# Mutations in a minibinder against catalase from Enterobacterales

Target sequence: MEKDPSLSLYADAEGDVKGRVVAVLLNERTSAQDLVHLLQALQAQGVHSKLLYSRMGEVIADDGSPLPIAGTFAGSPSLTVDAVVVPGGDLSALSQSGDARYYLLEAYKHLKPILLAGDARQLTSVLQVPAQGEEGVIVTNALDTPAADTLLALMTAHRVWSRSPKIAAIPA

Starting binder sequence: SRRFTVSIYDAETGEIYARTLSEDELRALLETRSYTFTDEDGEEVTVDRIGVAVVRSEDGRLVARLALSEDTPVDWEAIVLAAQ

This is the structural model for those sequences.
């Protein structure tokens, strides 16, 4: 099959995200609308998602729907994913989880994009970054189109993460 | 002239702004990799280093997703073609 030359015109800005993996760290009462929107945006670009939680089973979203769990934080190391998303929801358990904190810190230390939505913005304190975020740590009210688009773009711009001095200050 | 919905990612702060830009404004933004605007409260906002620009037509169709922080040249002709 011949490649459509006009479609390749996106490539000089975006690169190829197809096959990349995003970890989604779920909370009880995760925003179902936000999650569906994010997953659809990822799927449209051929990007895979892993829905993670503190234990196997199901998480109940804010609309009562069950969300299947692909793995636990401890059993699904962040080294295998290209970005991490934490949607809004009831953050009480996740914010106190050592495994979730380690997941986020490990992803940050490996220069991976992190997207914190809604109440998940409180996790900027775990990362020791400003409350509004910083380059590669997106803080937003919802997982809307601008947020998903920005996350996808950051996954192609992997090399912008060469901020080694800031990483050295983060506890192991 | 044509207008675009542009998501602007501030490489210094991580903030995302969604703005509607004319074609001329979009071209200037991509050339300078910076943008200044007045928000809803009347405050002037300047993004001095744009790390990402995502360009959509007003009807929501994706035109371009650009990682600008790498100094990758932007092919304006390709953006115009994609916008058609």
């Amino acid at each position: 099959m011949e490649k459509d030359p006009s479609l390749s015109l996106y490539a000089d800005a975006e690169g190829d995200v197809k096959g990349r993996v995003v970890a989604v760290l779920l909370n009880e009462r995760t925003s179902a609308q936000d999650l569906v929107h994010l997953l659809q945006a990822l799927q449209a670009q051929g990007v895979h998602s892993k829905l993670l939680y503190s234990r196997m089973g199901e998480v109940i979203a804010d609309d009562g729907s069950p969300l299947p769990i692909a793995g636990t934080f401890a059993g699904s190391p962040s080294l295998t994913v290209d970005a991490v998303v934490v949607p809004g929801g009831d953050l009480s358990a996740l914010s106190q989880s050592g495994d979730a904190r380690y997941y986020l810190l490990e992803a940050y230390k490996h220069l991976k994009p992190i997207l914190l939505a809604g109440d998940a913005r409180q996790l900027t304190s775990v990362l020791q970054v400003p409350a509004q975020g910083e380059e590669g740590v997106i803080v937003t009210n919802a997982l809307d189109t601008p947020a998903a688009d920005t996350l996808l773009a950051l996954m192609t711009a992997h090399r912008v993460w060469s901020r080694s001095p800031k990483i050295a200050a983060i506890p192991a | 002239s044509r207008r675009f919905t542009v998501s602007i990612y501030d490489a210094e702060t991580g903030e995302i702004y969604a703005r509607t830009l004319s074609e001329d404004e979009l071209r200037a933004l991509l050339e300078t990799r910076s943008y200044t605007f007045t928000d809803e409260d009347g405050e002037e906002v300047t993004v001095d280093r744009i790390g990402v620009a995502v360009v959509r037509s007003e009807d929501g169709r994706l035109v371009a997703r650009l990682a600008l922080s790498e100094d990758t040249p932007v092919d304006w002709e390709a953006i115009v073609l994609a916008a058609q």

All structures and outcomes described here are computed predictions, plausible but untested by experiment.

## A67L+E70L

The A67L+E70L mutant is inferior by the score to the starting design, its parent. In the parent, binder Ala67 on strand 6 rests against target Ala157, while loop residue Glu70 has no stable partner. The mutant cannot be placed reliably on the target, and neither leucine can be blamed alone.

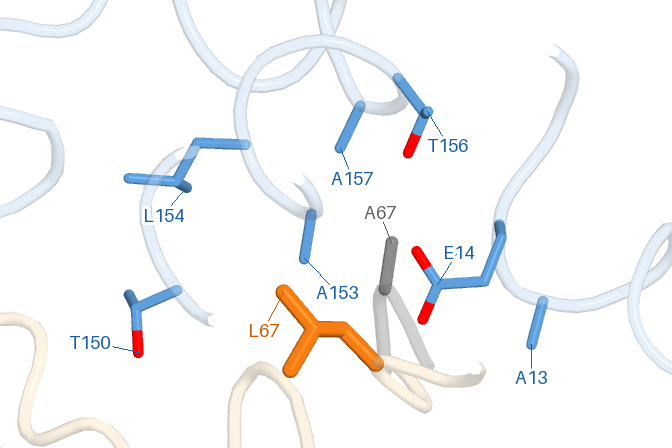
A67L overlaid on the parent's pose near target Ala153 and Ala157, with the old side chain gray, the new one orange and target residues blue. The close-ups each come from a single predicted structure, whose polar contacts are dashed; the text goes by what most predictions agree on, which may be fewer bonds.

## R49P

R49P is predicted to be deleterious. Binder Arg49 reaches from a loop to form a salt bridge with target Glu135. Proline removes the charge and restricts the backbone, either of which could explain why no clear binding mode emerges.

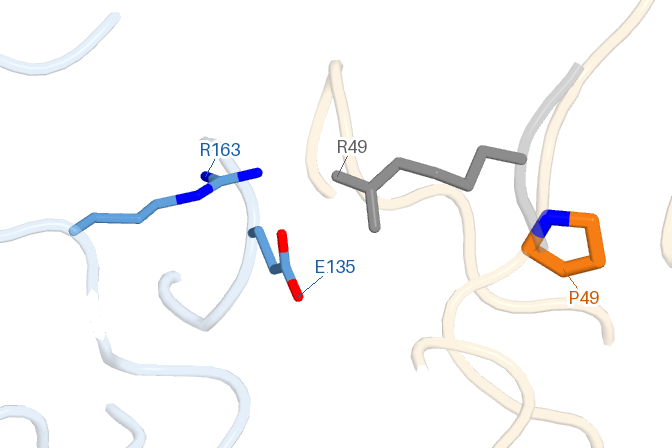
R49P overlaid on the parent's pose, with target Glu135 and Arg163.

## Y9F

The Y9F mutant is expected to be a weaker binder. On binder strand 1, Tyr9 hydrogen-bonds to the target backbone at Glu134 and Gly136 and lies against Glu135, Ile138, Thr150 and Leu154. Phenylalanine keeps the ring, yet the pose becomes uncertain, suggesting that the hydroxyl matters.

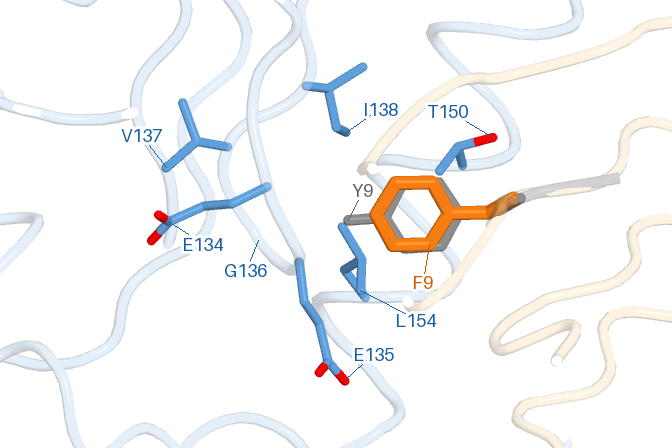
Y9F beside target Glu134, Gly136 and Ile138.

## R65I

By the score, R65I is inferior to the parent. Arg65, on binder strand 6, hydrogen-bonds to target Gln45 and contacts Glu14, Leu152 and Ala153. Isoleucine has neither its reach nor its polar tip, which may be why the complex is poorly defined.

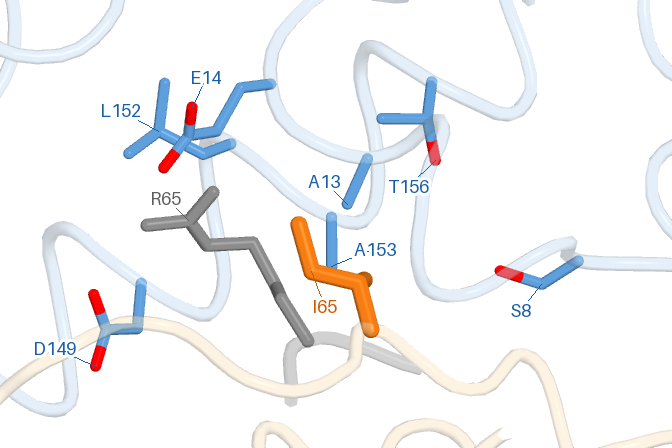
R65I near target Glu14, Leu152 and Ala153.

## Y9V

Weaker binding is expected for Y9V, and the starting design remains the parent. Valine lacks both the ring that covers target Ile138 and the hydroxyl that bonds to the target backbone. The mutant finds no dependable pose.

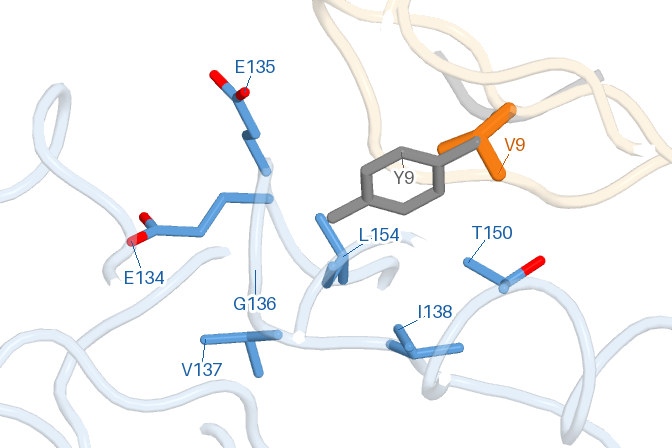
Y9V with target Glu134, Ile138 and Thr150.

## A67N+V74I

A67N+V74I is predicted to be beneficial and becomes the parent. Where binder Ala67 only rests on target Ala157, Asn67 hydrogen-bonds to target Thr156 and the backbone of Ala153. In a binder loop, Ile74 grazes target Tyr10, whereas Val74 has no lasting contact. An amide matched to polar groups on the target helix is a plausible cause, but neither mutation is tested alone.

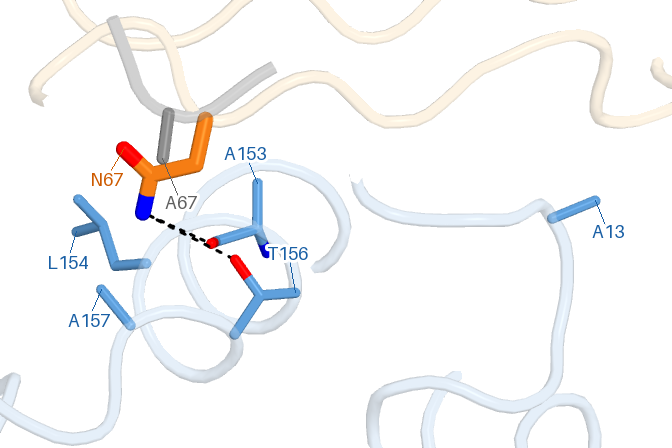
A67N beside target Ala153, Thr156 and Ala157.

## L62F+E70F

The L62F+E70F mutant is far inferior by the score. Both binder residues lie in peripheral loops, Leu62 brushing target Ala13 and Gln45, and Glu70 brushing target Ala157. With two bulky rings there, no reliable pose is found, though such light contacts hardly explain so large a loss.

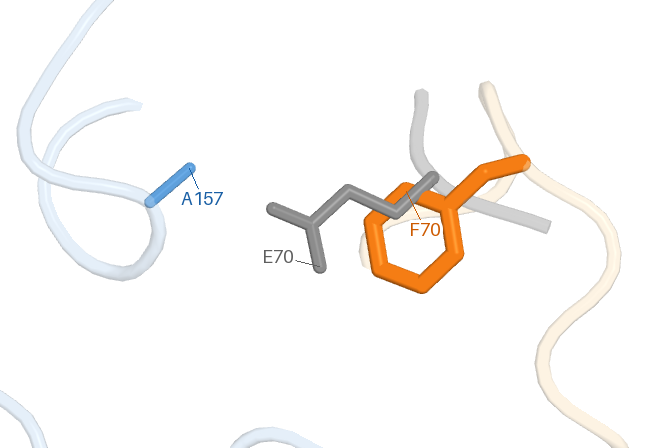
E70F overlaid on the parent's pose near target Ala157.

## R65I with A67N+V74I retained

In this parent, R65I is predicted to be strongly deleterious. Binder Arg65 here hydrogen-bonds to target Gln45 and the backbone of Ala13 while lying against Leu152 and Ala153. Isoleucine can form neither bond, and the placement is again uncertain.

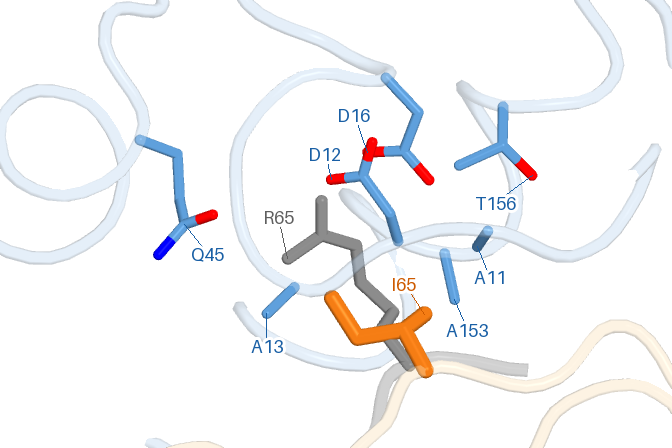
R65I overlaid on the parent's pose, with target Ala13, Gln45 and Ala153.

## A78Y

A78Y is expected to give a weaker binder. Ala78, on binder helix 2, has no persistent target contact, whereas Tyr78 leans on target Tyr10, and binder Ala11 also settles against target Glu135. These added contacts leave the decline unexplained.

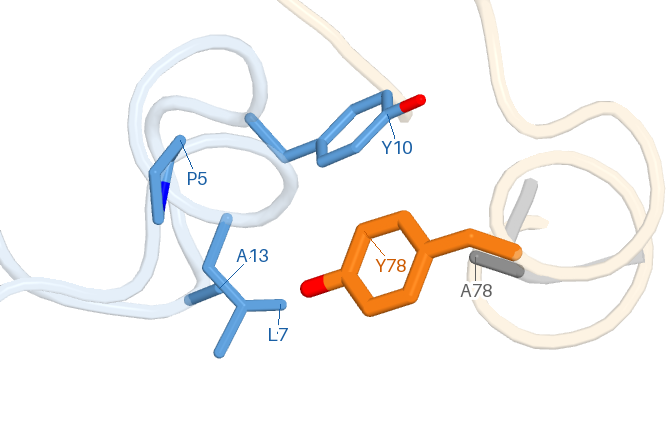
A78Y near target Leu7, Tyr10 and Ala13.

## I16F+R49H

Much weaker binding is predicted for I16F+R49H. Ile16, on binder strand 2, fits against target Pro146, Ala147 and Thr150, and binder Arg49 pairs with target Glu135. The mutant has no well-defined pose. Phenylalanine may crowd its site and the mostly uncharged histidine may forfeit the salt bridge, but these effects cannot be separated.

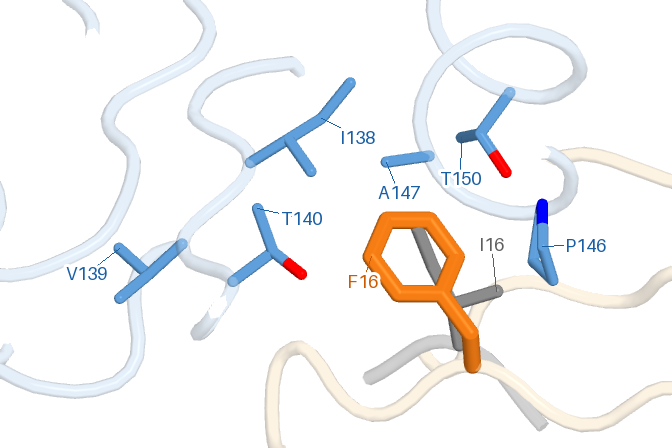
I16F beside target Pro146, Ala147 and Thr150.

## A11L+S69H

The A11L+S69H mutant is far superior by the score, and both mutations are carried forward. Binder loop residues Ala11 and Ser69 only skim target Glu135, whereas Leu11 packs against it and His69 meets target Trp161.

The pose also shifts. Binder Ala18, Ala64 and Arg65 gain contacts with target Pro146, Tyr10 and Val17, respectively. In exchange, the binder loses the Arg49 salt bridge, the contact of Arg65 with target Leu152, and the bond from Asn67 to the target backbone. The larger side chains may favor a better overall fit, although neither can be credited alone.

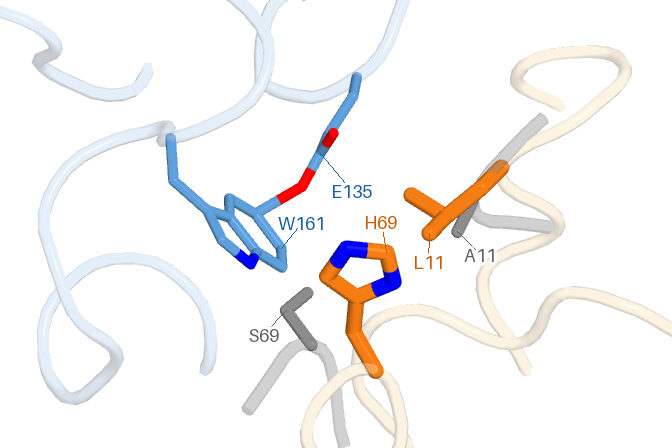
A11L+S69H with target Glu135 and Trp161.

## T13H

T13H is expected to yield a stronger binder and joins the parent. At this binder loop position, threonine and histidine alike make only glancing contact with target Gln132. Elsewhere, binder Val52 gains contact with target Thr150, and binder Tyr9 loses target Leu154. These changes offer no clear explanation.

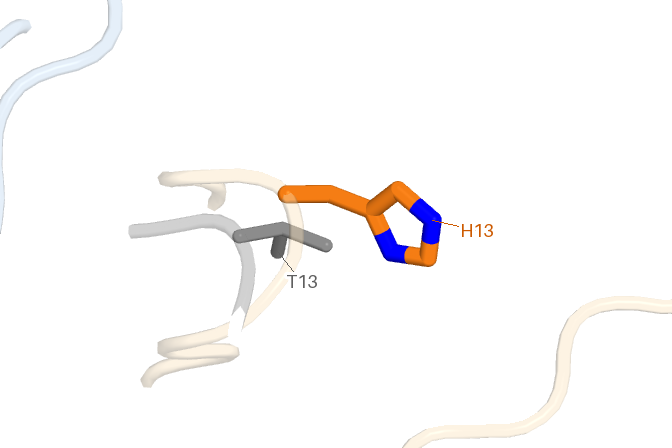
T13H, with no target residue near enough to be drawn.

## R65M

The prediction for R65M is strongly deleterious. Binder Met65 lies against target Ala13, Leu152, Ala153 and Thr156, but lacks arginine's contact with Val17 and its hydrogen bonds to Gln45 and the Ala13 backbone. Together with R65I, this suggests that nonpolar packing cannot replace those bonds.

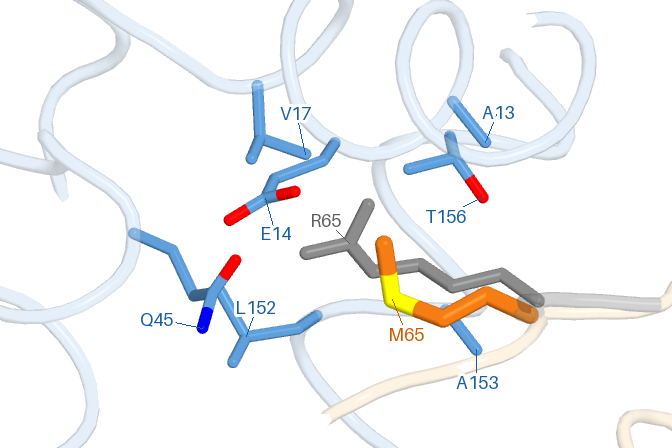
R65M among target Ala13, Gln45, Leu152 and Ala153.

## R56K+A78G

R56K+A78G is expected to be a much weaker binder. In the parent, Arg56 on strand 5 forms a salt bridge with target Asp149, and binder Ala78 now touches target Tyr10. Lysine keeps the charge but changes its geometry, while glycine removes a methyl group and tends to loosen helices. Either could underlie the mutant's unresolved pose.

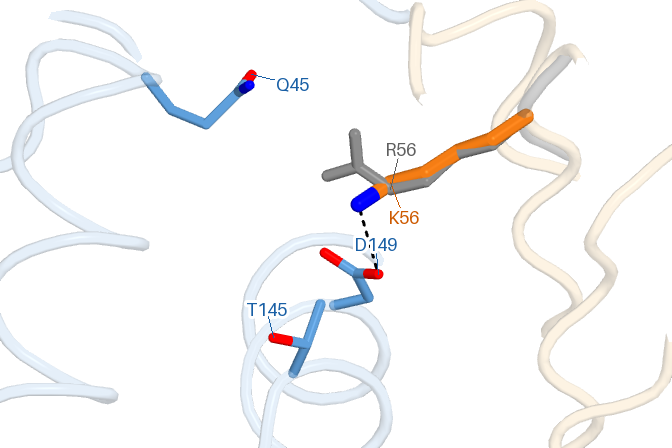
R56K near target Gln45, Thr145 and Asp149.

## Y9D+L62Y

By the score, Y9D+L62Y is far inferior. Binder Tyr9 bonds to the backbone of target Glu134 and covers Ile138 and Thr150, while binder Leu62 rests on target Ala13. The mutant cannot be positioned with confidence. Aspartate would remove the ring and bring negative charge near the target's glutamates, though Tyr62 may also contribute.

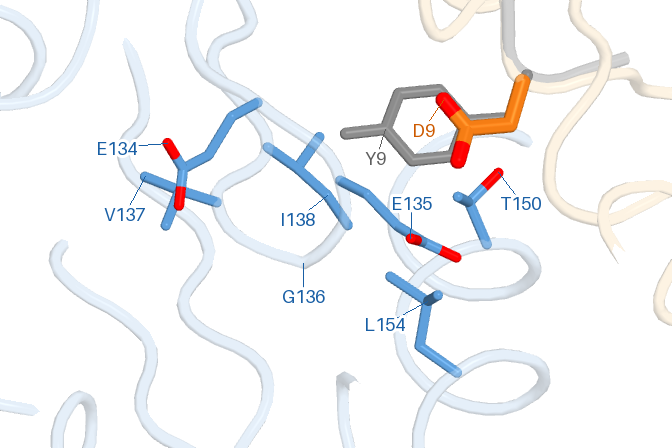
Y9D overlaid on the parent's pose, with target Glu134, Glu135 and Ile138.

## L62N+E70D

L62N+E70D is predicted to be highly deleterious. The binder adopts a different pose, in which Asn62 hydrogen-bonds to target Gln40 in place of leucine's contact with target Ala13. Binder position 70 has no consistent partner before or after. Lost nonpolar packing may be responsible, but L62N is not tested separately.

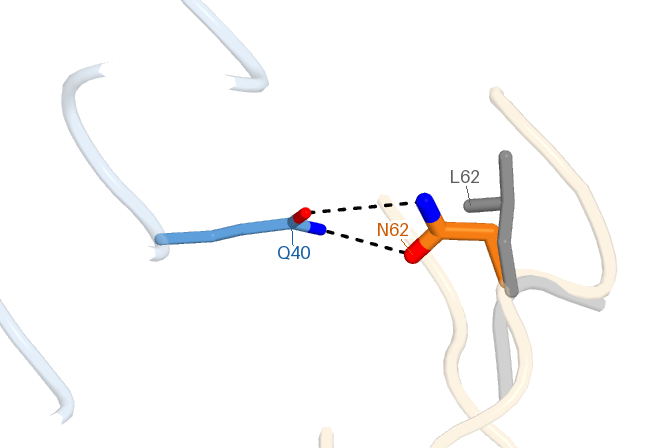
L62N near target Gln40, with the parent overlaid on the mutant's pose.

## A11L+T13H+A67N+S69H+V74I

The best design carries these five mutations. It is far superior to the start by the score, and its interface is modelled with confidence.

Final binder sequence: SRRFTVSIYDLEHGEIYARTLSEDELRALLETRSYTFTDEDGEEVTVDRIGVAVVRSEDGRLVARLNLHEDTPIDWEAIVLAAQ

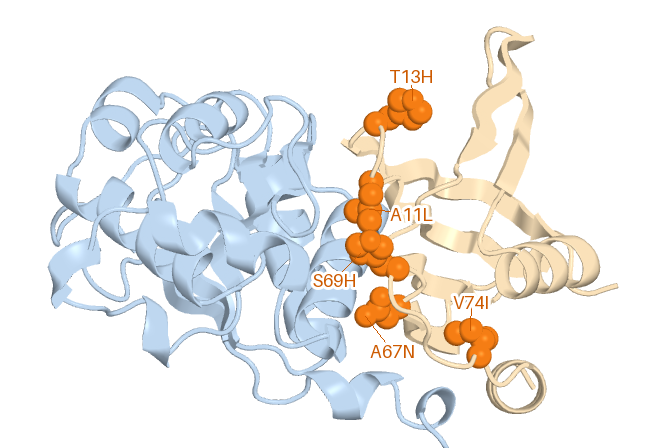
The final complex, with the target pale blue, the binder pale orange and side chains that differ from the start as orange spheres.

The predictions favor a binder that combines nonpolar packing with well-placed polar groups. The best-supported choices are tyrosine at position 9, whose ring covers target Ile138 and Thr150 while it bonds to the Glu134 backbone, and arginine at 65, which bonds to target Gln45 and the Ala13 backbone. Binder Arg56 pairs with target Asp149, and the aliphatic Ile16, Val52 and Val54 line the target helix from Pro146 to Leu154. Binder Leu62 covers target Ala13, while binder Ala64, Leu66, Ala78 and Ile79 gather around target Tyr10.

The predictions also favor Leu11 together with His69, both of which contact target Glu135 in the final model, the histidine adding a hydrogen bond. Asn67 with Ile74 is likewise favored, as is His13. They argue against replacing binder Tyr9, making position 65 nonpolar, or placing proline at 49 or tyrosine at 78. Aromatic residues at 16, 62 and 70, lysine at 56 and asparagine at 62 also appear unfavorable, although that evidence comes only from double mutants.